# Designing a minibinder for SCAN domain-containing protein 3

Target, SCAN domain-containing protein 3 from Nosematidae: MVNGCEICQSRRALVTSPIIRPIIAIHQRERYIVDLVDFRYYSDVNGGFKWMLVMVDFFSKYMWTVPLKEKSASAVVPAIRTIFMTFGPSFLLHSDNGREFCNELMTLMLDEFQVRHVKDRARSP

Starting binder: SEEEIYEEFREEASRLISEAVERARRGENLEEVQRELMRKLKELIKRYFPNFIVFLNPYVEFFVPQ

Predicted complex (target, then binder):
């Protein structure tokens, strides 16, 4: 009887390892950076789309764009989740501290993929 | 002609990302480098796609060649 998929078995093996590994030598998907581009002024010509999500894998130089109709967690979180499911998650996700990125939906999704959220602190003044 | 616009955009985006990576590798503040890169990319997007910001599919993705 086959006892499951290779991915499930690989994850179990990794959980049992106490080995400390240098991070800097291993992963291309270490850091994605994400933000939104404001296209609200052009929504009439763009079928109601008002925002564009931009995500970049900083070290591998991959870039994604996703048009969105609103600046909200309910639009942003599923878009990022789809990128993670299709191309793989990063170790870190870097964003500003806007409410579209800093919310319970994002926290739950990032915890699902074990992604650490790094927020830009330049927002305060 | 859309294909030509995407190719030019991809080349420019690759240049901006490569510059930012080199600044980070030289030890510049990573948060500042990443914020500045994102600002430049957002400006680039608006320059290249002012009349093509509607996408029929929910995703537009680029792969910047190594």
């Amino acid at each position: 009887m086959v006892n499951g998929c290779e991915i499930c078995q690989s994850r179990r093996a990794l959980v049992t390892s106490p080995i400390i590994r240098p991070i800097i030598a291993i992963h291309q998907r270490e850091r994605y950076i994400v933000d939104l581009v404001d296209f609200r002024y052009y929504s009439d010509v763009n079928g109601g789309f008002k925002w564009m999500l931009v995500m970049v894998d900083f070290f591998s130089k991959y870039m994604w764009t996703v048009p969105l109709k609103e600046k909200s967690a309910s639009a942003v979180v599923p878009a990022i989740r789809t990128i993670f499911m299709t191309f793989g998650p990063s170790f870190l996700l870097h964003s500003d501290n806007g409410r579209e990125f800093c919310n319970e939906l994002m926290t739950l999704m990032l915890d699902e993929f074990q992604v650490r959220h790094v927020k830009d602190r330049a927002r305060s003044p | 002609s859309e294909e030509e616009i995407y190719e030019e955009f991809r080349e420019e985006a690759s240049r901006l990302i490569s510059e930012a990576v080199e600044r980070a590798r030289r030890g510049e503040n990573l948060e500042e480098v990443q914020r500045e890169l994102m600002r430049k990319l957002k400006e680039l997007i608006k320059r290249y796609f002012p009349n093509f910001i509607v996408f029929l599919n929910p995703y537009v993705e680029f792969f910047v060649p190594q």

The structures and binding effects described here are computed predictions, not experimental findings.

## Trial 1: p.Val21Gln

Q: How does the binder change p.Val21Gln look for binding?

A: Very promising: predicted binding improves greatly. In the binder's first helix, valine simply rests against target Phe58. Glutamine keeps that contact and hydrogen-bonds to the backbone of target Phe58 and Phe59, which probably explains the gain. This variant becomes the template, the best design so far, on which further changes are made.

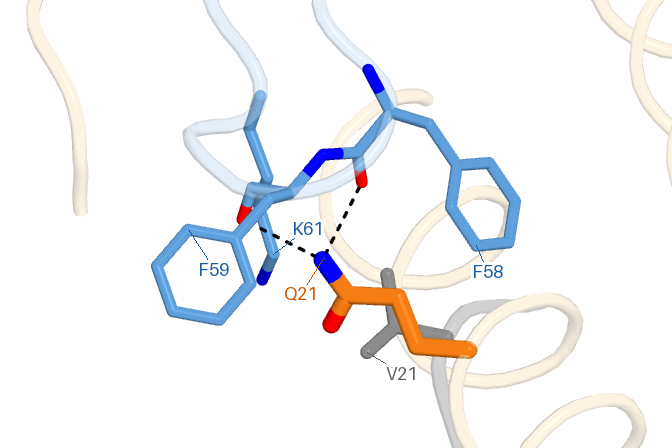
Binder change p.Val21Gln, with the old side chain in gray, the new in orange, and target Phe58, Phe59 and Lys61 in blue. Dashes in these pictures mark polar contacts in a single prediction; the text counts only contacts that most of the models share.

## Trial 2: p.Ile17Glu, p.Tyr59Ile, p.Val60Thr

Q: Which binds more tightly, this variant or the template?

A: The template, by a wide predicted margin. Glu17 still touches target Lys61, and binder loop positions 59 and 60 only graze the target before and after. However, the binder shifts, and its Ser14 and Lys42 lose hydrogen bonds to target Lys61 and Leu36, respectively. No single change can be blamed.

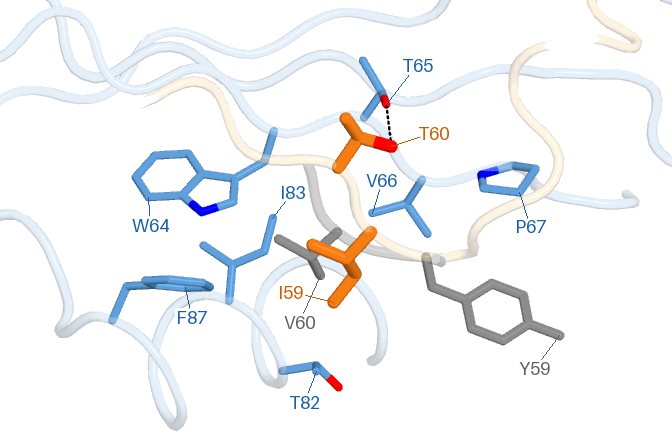
Changes p.Tyr59Ile and p.Val60Thr near target Trp64, Thr65, Val66 and Thr82.

## Trial 3: p.Ile17Leu, p.Gln34Glu, p.Pro65Leu

Q: Do these changes raise, lower or preserve binding?

A: They raise it, in the prediction. Leu17 reaches target Val56 and Phe58 as well as Lys61. Glu34, in the second helix, keeps a hydrogen bond to target His94 and adds a salt bridge to Arg31. Leu65, which has the backbone NH that proline lacks, forms a backbone hydrogen bond with target Lys61. Any of these may contribute, and all three enter the template.

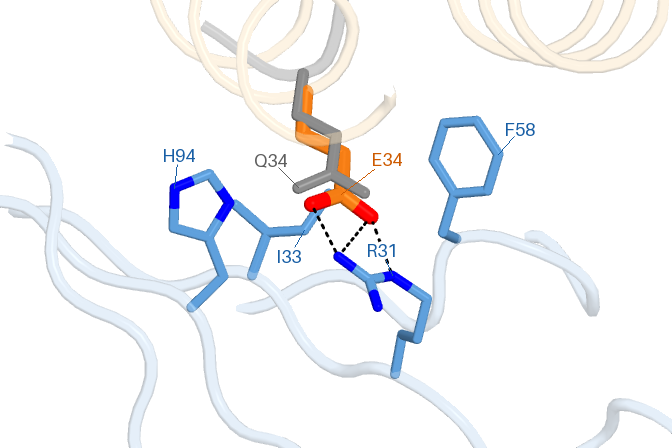
Change p.Gln34Glu among target Arg31, Ile33, Phe58 and His94.

## Trial 4: p.Val60Ile

Q: Does p.Val60Ile hurt or help binding?

A: Neither, as modelled. Valine in this binder loop touches target Val66, and the larger isoleucine also reaches Thr82. The extra contact apparently adds little, so the template keeps valine.

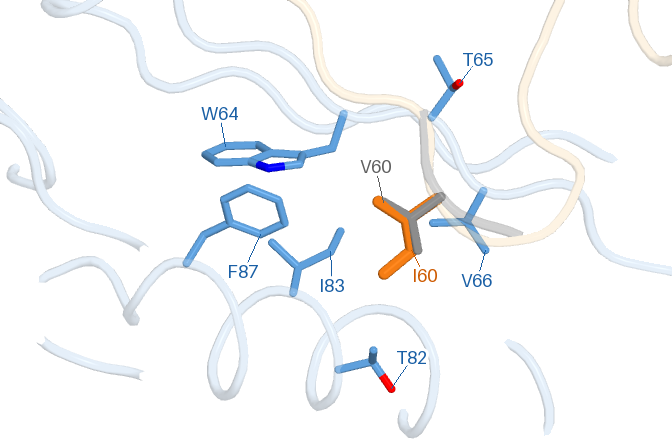
Change p.Val60Ile beside target Trp64, Val66 and Thr82.

## Trial 5: p.Phe63Met

Q: How does p.Phe63Met look for binding?

A: Unremarkable, with predicted binding about the same. Either residue in the binder's strand lies against target Met63 and pairs with its backbone, suggesting that a flexible hydrophobic chain can stand in for the ring. Phenylalanine stays.

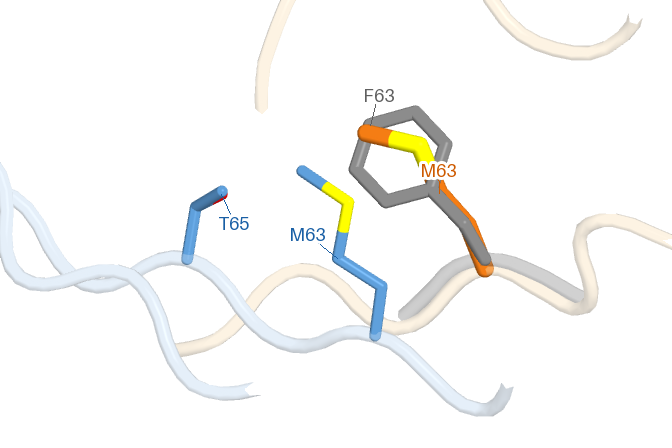
Change p.Phe63Met opposite target Met63 and Thr65.

## Trial 6: p.Phe9Met, p.Gln21Glu, p.Arg35Ser

Q: Between this variant and the template, which binds more tightly?

A: The template is predicted to. Met9 loses phenylalanine's contact with target Met63. Glu21 trades the hydrogen bonds to target Phe58 and Phe59 for a salt bridge with Lys61, consistent with a carboxylate being unable to donate to backbone carbonyls. Ser35 replaces a salt bridge to target Asp120 with a hydrogen bond. Each could carry part of the cost.

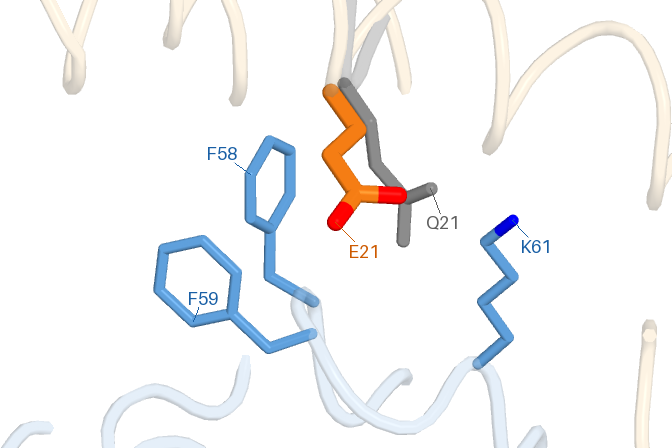
Change p.Gln21Glu with target Phe58, Phe59 and Lys61.

## Trial 7: p.Glu32Asp

Q: Does p.Glu32Asp raise, lower or preserve binding?

A: It preserves predicted binding. Neither acidic side chain at this second-helix position makes lasting contact with the target, so shortening it probably disturbs little. The template keeps glutamate.

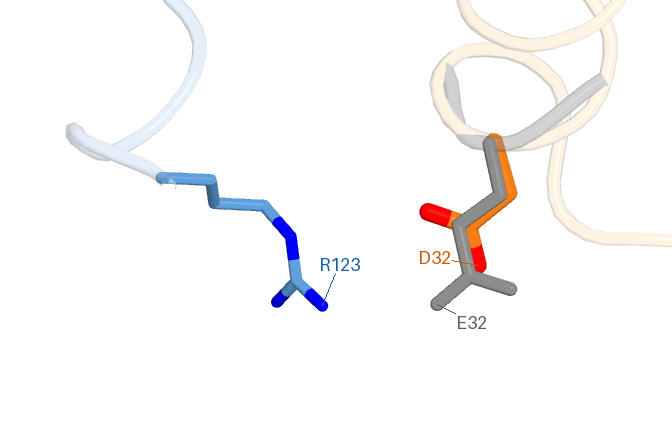
Change p.Glu32Asp, shown with target Arg123.

## Trial 8: p.Phe52Arg, p.Tyr59Gly, p.Phe62Val

Q: Do these changes hurt or help binding?

A: They hurt predicted binding badly. Binder Phe52 nestles among target Phe39, Phe49, Met52 and Pro67, a nonpolar patch that arginine hardly engages. In the strand, binder Phe62 meets target Tyr62, Trp64 and Phe87, while valine holds no stable contact. Loop position 59 remains peripheral, and the binder shifts. Losing the two well-packed rings is a likely cause, though neither is tested alone.

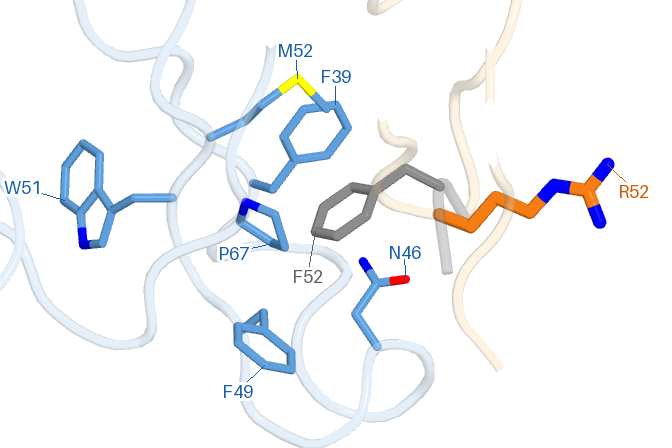
Change p.Phe52Arg by target Phe39, Asn46, Phe49, Met52 and Pro67.

## Trial 9: p.Glu34Leu, p.Lys46Phe, p.Phe63Asp

Q: How does this combination look for binding?

A: Poor; predicted binding deteriorates. Leu34 keeps nonpolar contacts but cannot form the salt bridge to target Arg31 or the hydrogen bond to His94. Phe46 reaches target Tyr42 but gives up lysine's hydrogen bond to the Asp38 backbone. Asp63 loses both packing and backbone pairing with target Met63. Together, these losses seem to outweigh the new contacts.

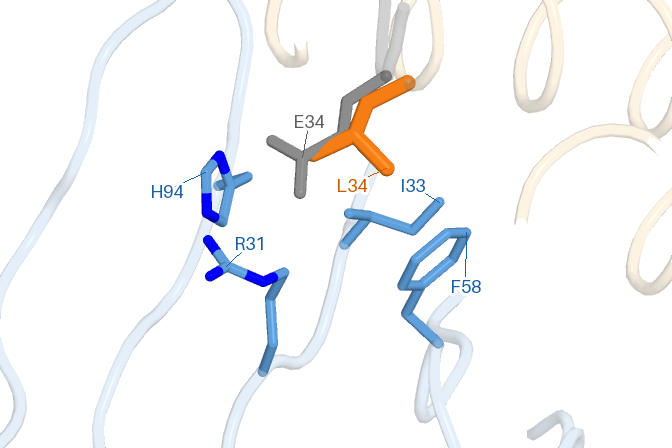
Change p.Glu34Leu among target Arg31, Ile33, Phe58 and His94.

## Trial 10: p.Ser14Tyr, p.Phe52Gln, p.Glu61Val

Q: Which holds the target more tightly, this variant or the template?

A: The template, and the predicted gap is large. The variant cannot be placed reliably on the target, so only the old contacts offer clues. Binder Ser14 hydrogen-bonds to target Lys61, where a bulky tyrosine may not fit. Glutamine at 52, like arginine, probably suits the nonpolar patch poorly. Binder Glu61 pairs with target Thr65 through its backbone, which valine could in principle also do.

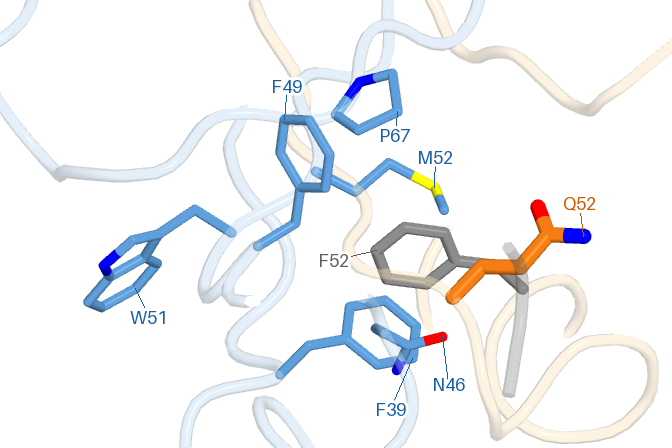
Change p.Phe52Gln, laid onto the template's pose, with target Phe39, Asn46, Phe49 and Met52.

## Trial 11: p.Lys42Val

Q: Is binding raised, lowered or preserved by p.Lys42Val?

A: Lowered, by prediction. From the second helix, lysine forms a salt bridge with target Asp35, hydrogen-bonds to the Leu36 backbone and lies along Val37. Valine keeps only the Val37 contact, and nearby binder Lys46 loses its hold on target Asp38 and Phe39. This lone change suggests that the site rewards lysine's reach and charged tip.

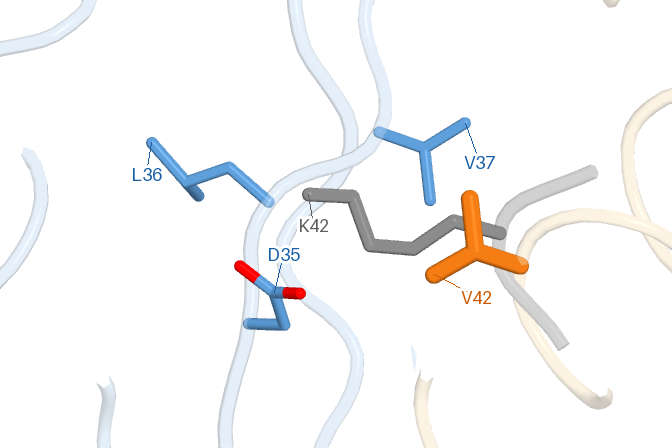
Change p.Lys42Val facing target Asp35, Leu36 and Val37.

## Trial 12: p.Met38Asn, p.Ile45Thr, p.Tyr59Phe

Q: Does this combination hurt or help binding?

A: It hurts predicted binding severely, and no trustworthy bound arrangement emerges. In the template, binder Met38 covers target Ile33, Val34, Asp35 and Val54, while binder Ile45 covers target Phe39, Met52 and Val54. Smaller polar residues probably match this largely hydrophobic surface badly. Binder Tyr59 makes little contact, so its change is a less obvious suspect.

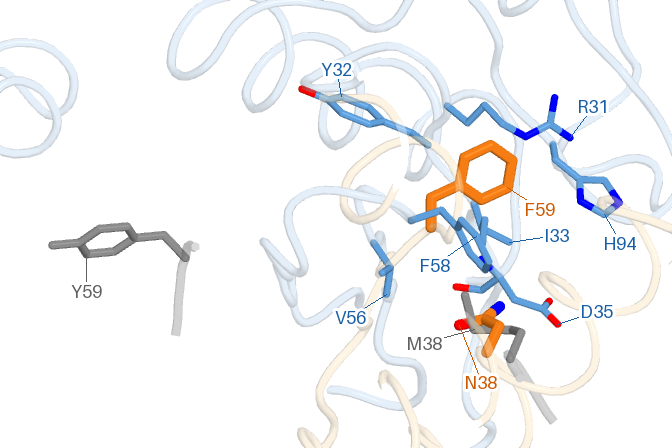
Changes p.Tyr59Phe and p.Met38Asn, laid onto the template's pose, with target Ile33, Asp35, Val56 and Phe58.

## Trial 13: p.Phe9Ile

Q: How does p.Phe9Ile look for binding?

A: Poor; modelled binding weakens. Phenylalanine reaches from the first helix to target Met63, a contact that isoleucine fails to maintain, as methionine does in trial 6. Binder Ser14, Ile45 and Pro50 also lose contacts. Hydrophobicity alone seems insufficient here, and the ring's size and shape may matter.

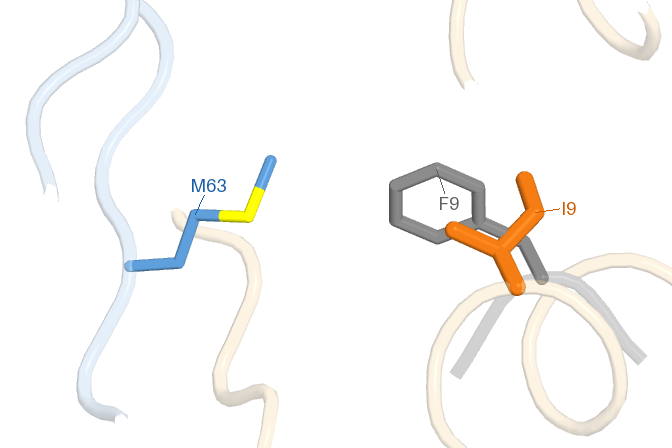
Change p.Phe9Ile near target Met63.

## Trial 14: p.Glu61Ser

Q: Which binds more tightly, the p.Glu61Ser variant or the template?

A: Neither; they look equivalent in the prediction. This strand position hydrogen-bonds to target Thr65 backbone to backbone, and serine keeps that bond, which likely explains the tolerance. Glutamate stays.

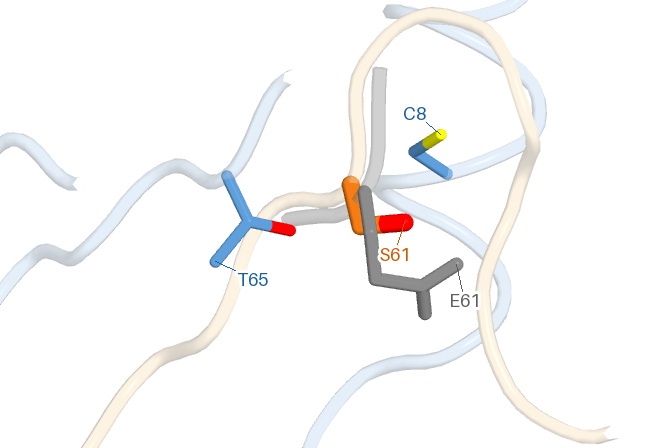
Change p.Glu61Ser with target Cys8 and Thr65.

## Trial 15: p.Leu30Ile, p.Ile53Leu, p.Val64Asn

Q: Do these changes raise, lower or preserve binding?

A: They raise computed binding. Each new residue keeps its predecessor's partners: Ile30 in the second helix meets target Arg31 and Phe58, Leu53 in the loop meets target Asn46 and Phe49, and Asn64 in the strand meets target Tyr62. Elsewhere, binder Leu41 gains contact with target Met63, while binder Leu17 loses target Phe58. These contacts do not clearly explain the gain. All three changes enter the template.

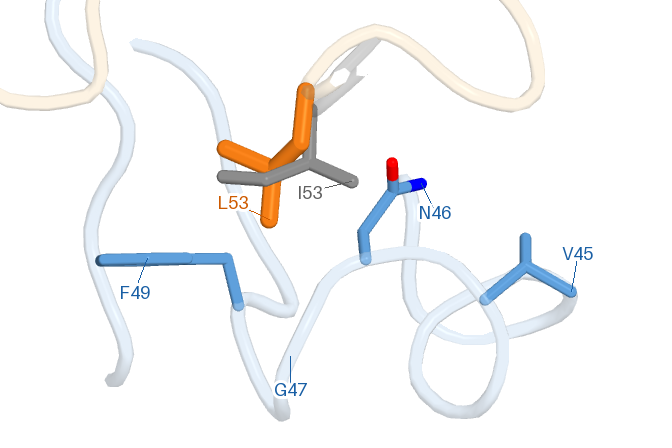
Change p.Ile53Leu beside target Val45, Asn46, Gly47 and Phe49.

## Trial 16: p.Asn51Gln

Q: Does p.Asn51Gln hurt or help binding?

A: Neither, as computed. Asparagine in this loop only brushes target Val45 and Asn46, whereas the longer glutamine settles against Val45. That contact seems too peripheral to matter, and the template keeps asparagine.

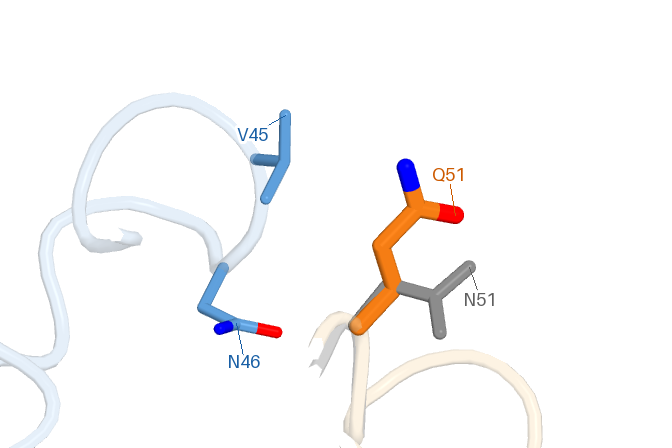
Change p.Asn51Gln next to target Val45 and Asn46.

## Trial 17: p.Leu41Ile

Q: How does p.Leu41Ile look for binding?

A: Unremarkable, with predicted binding essentially unchanged. Both side chains reach target Met63 from the second helix, so either branching pattern appears to fit. Leucine stays.

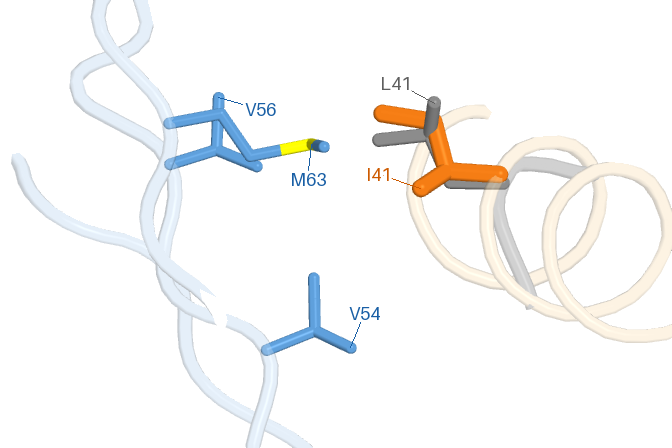
Change p.Leu41Ile with target Val54, Val56 and Met63.

## The resulting design

The best design is the template from trial 15, which is predicted to bind far better than the starting binder. It carries p.Ile17Leu, p.Val21Gln, p.Leu30Ile, p.Gln34Glu, p.Ile53Leu, p.Val64Asn and p.Pro65Leu.

Final binder: SEEEIYEEFREEASRLLSEAQERARRGENIEEVERELMRKLKELIKRYFPNFLVFLNPYVEFFNLQ

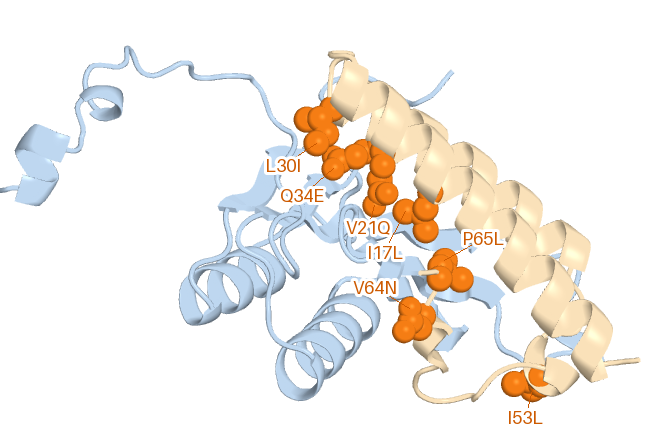
The whole final complex, with the target in pale blue, the binder in pale orange and the side chains that differ from the start as orange spheres.

## What this target wants from a binder

On the binder's first helix, the predictions favor glutamine at 21, whose amide can donate hydrogen bonds to the backbone of target Phe58 and Phe59. They also favor phenylalanine at 9 against target Met63. Single changes support both choices.

On the second helix, they favor a long, positively charged residue at 42 opposite target Asp35, again supported by a single change. Grouped changes suggest, less firmly, glutamate at 34 for target Arg31 and His94, and hydrophobic residues at 38 and 45 over the surface around target Val54.

In the loop and strand, the predictions appear to favor aromatic rings at binder 52, against target Phe39, Phe49 and Met52, and at binder 62, against target Tyr62, Trp64 and Phe87. Binder positions 61, 63 and 65 pair with the target's backbone. Glutamate or serine serves at 61, phenylalanine or methionine serves at 63, and leucine at 65 makes a bond that proline does not.

The predictions argue against putting polar or charged residues in place of the hydrophobic anchors, shrinking the well-packed rings, or trading salt bridges and hydrogen bonds for nonpolar contact alone. Adding a little bulk at binder loop positions 51 or 60 is expected to bring no clear benefit.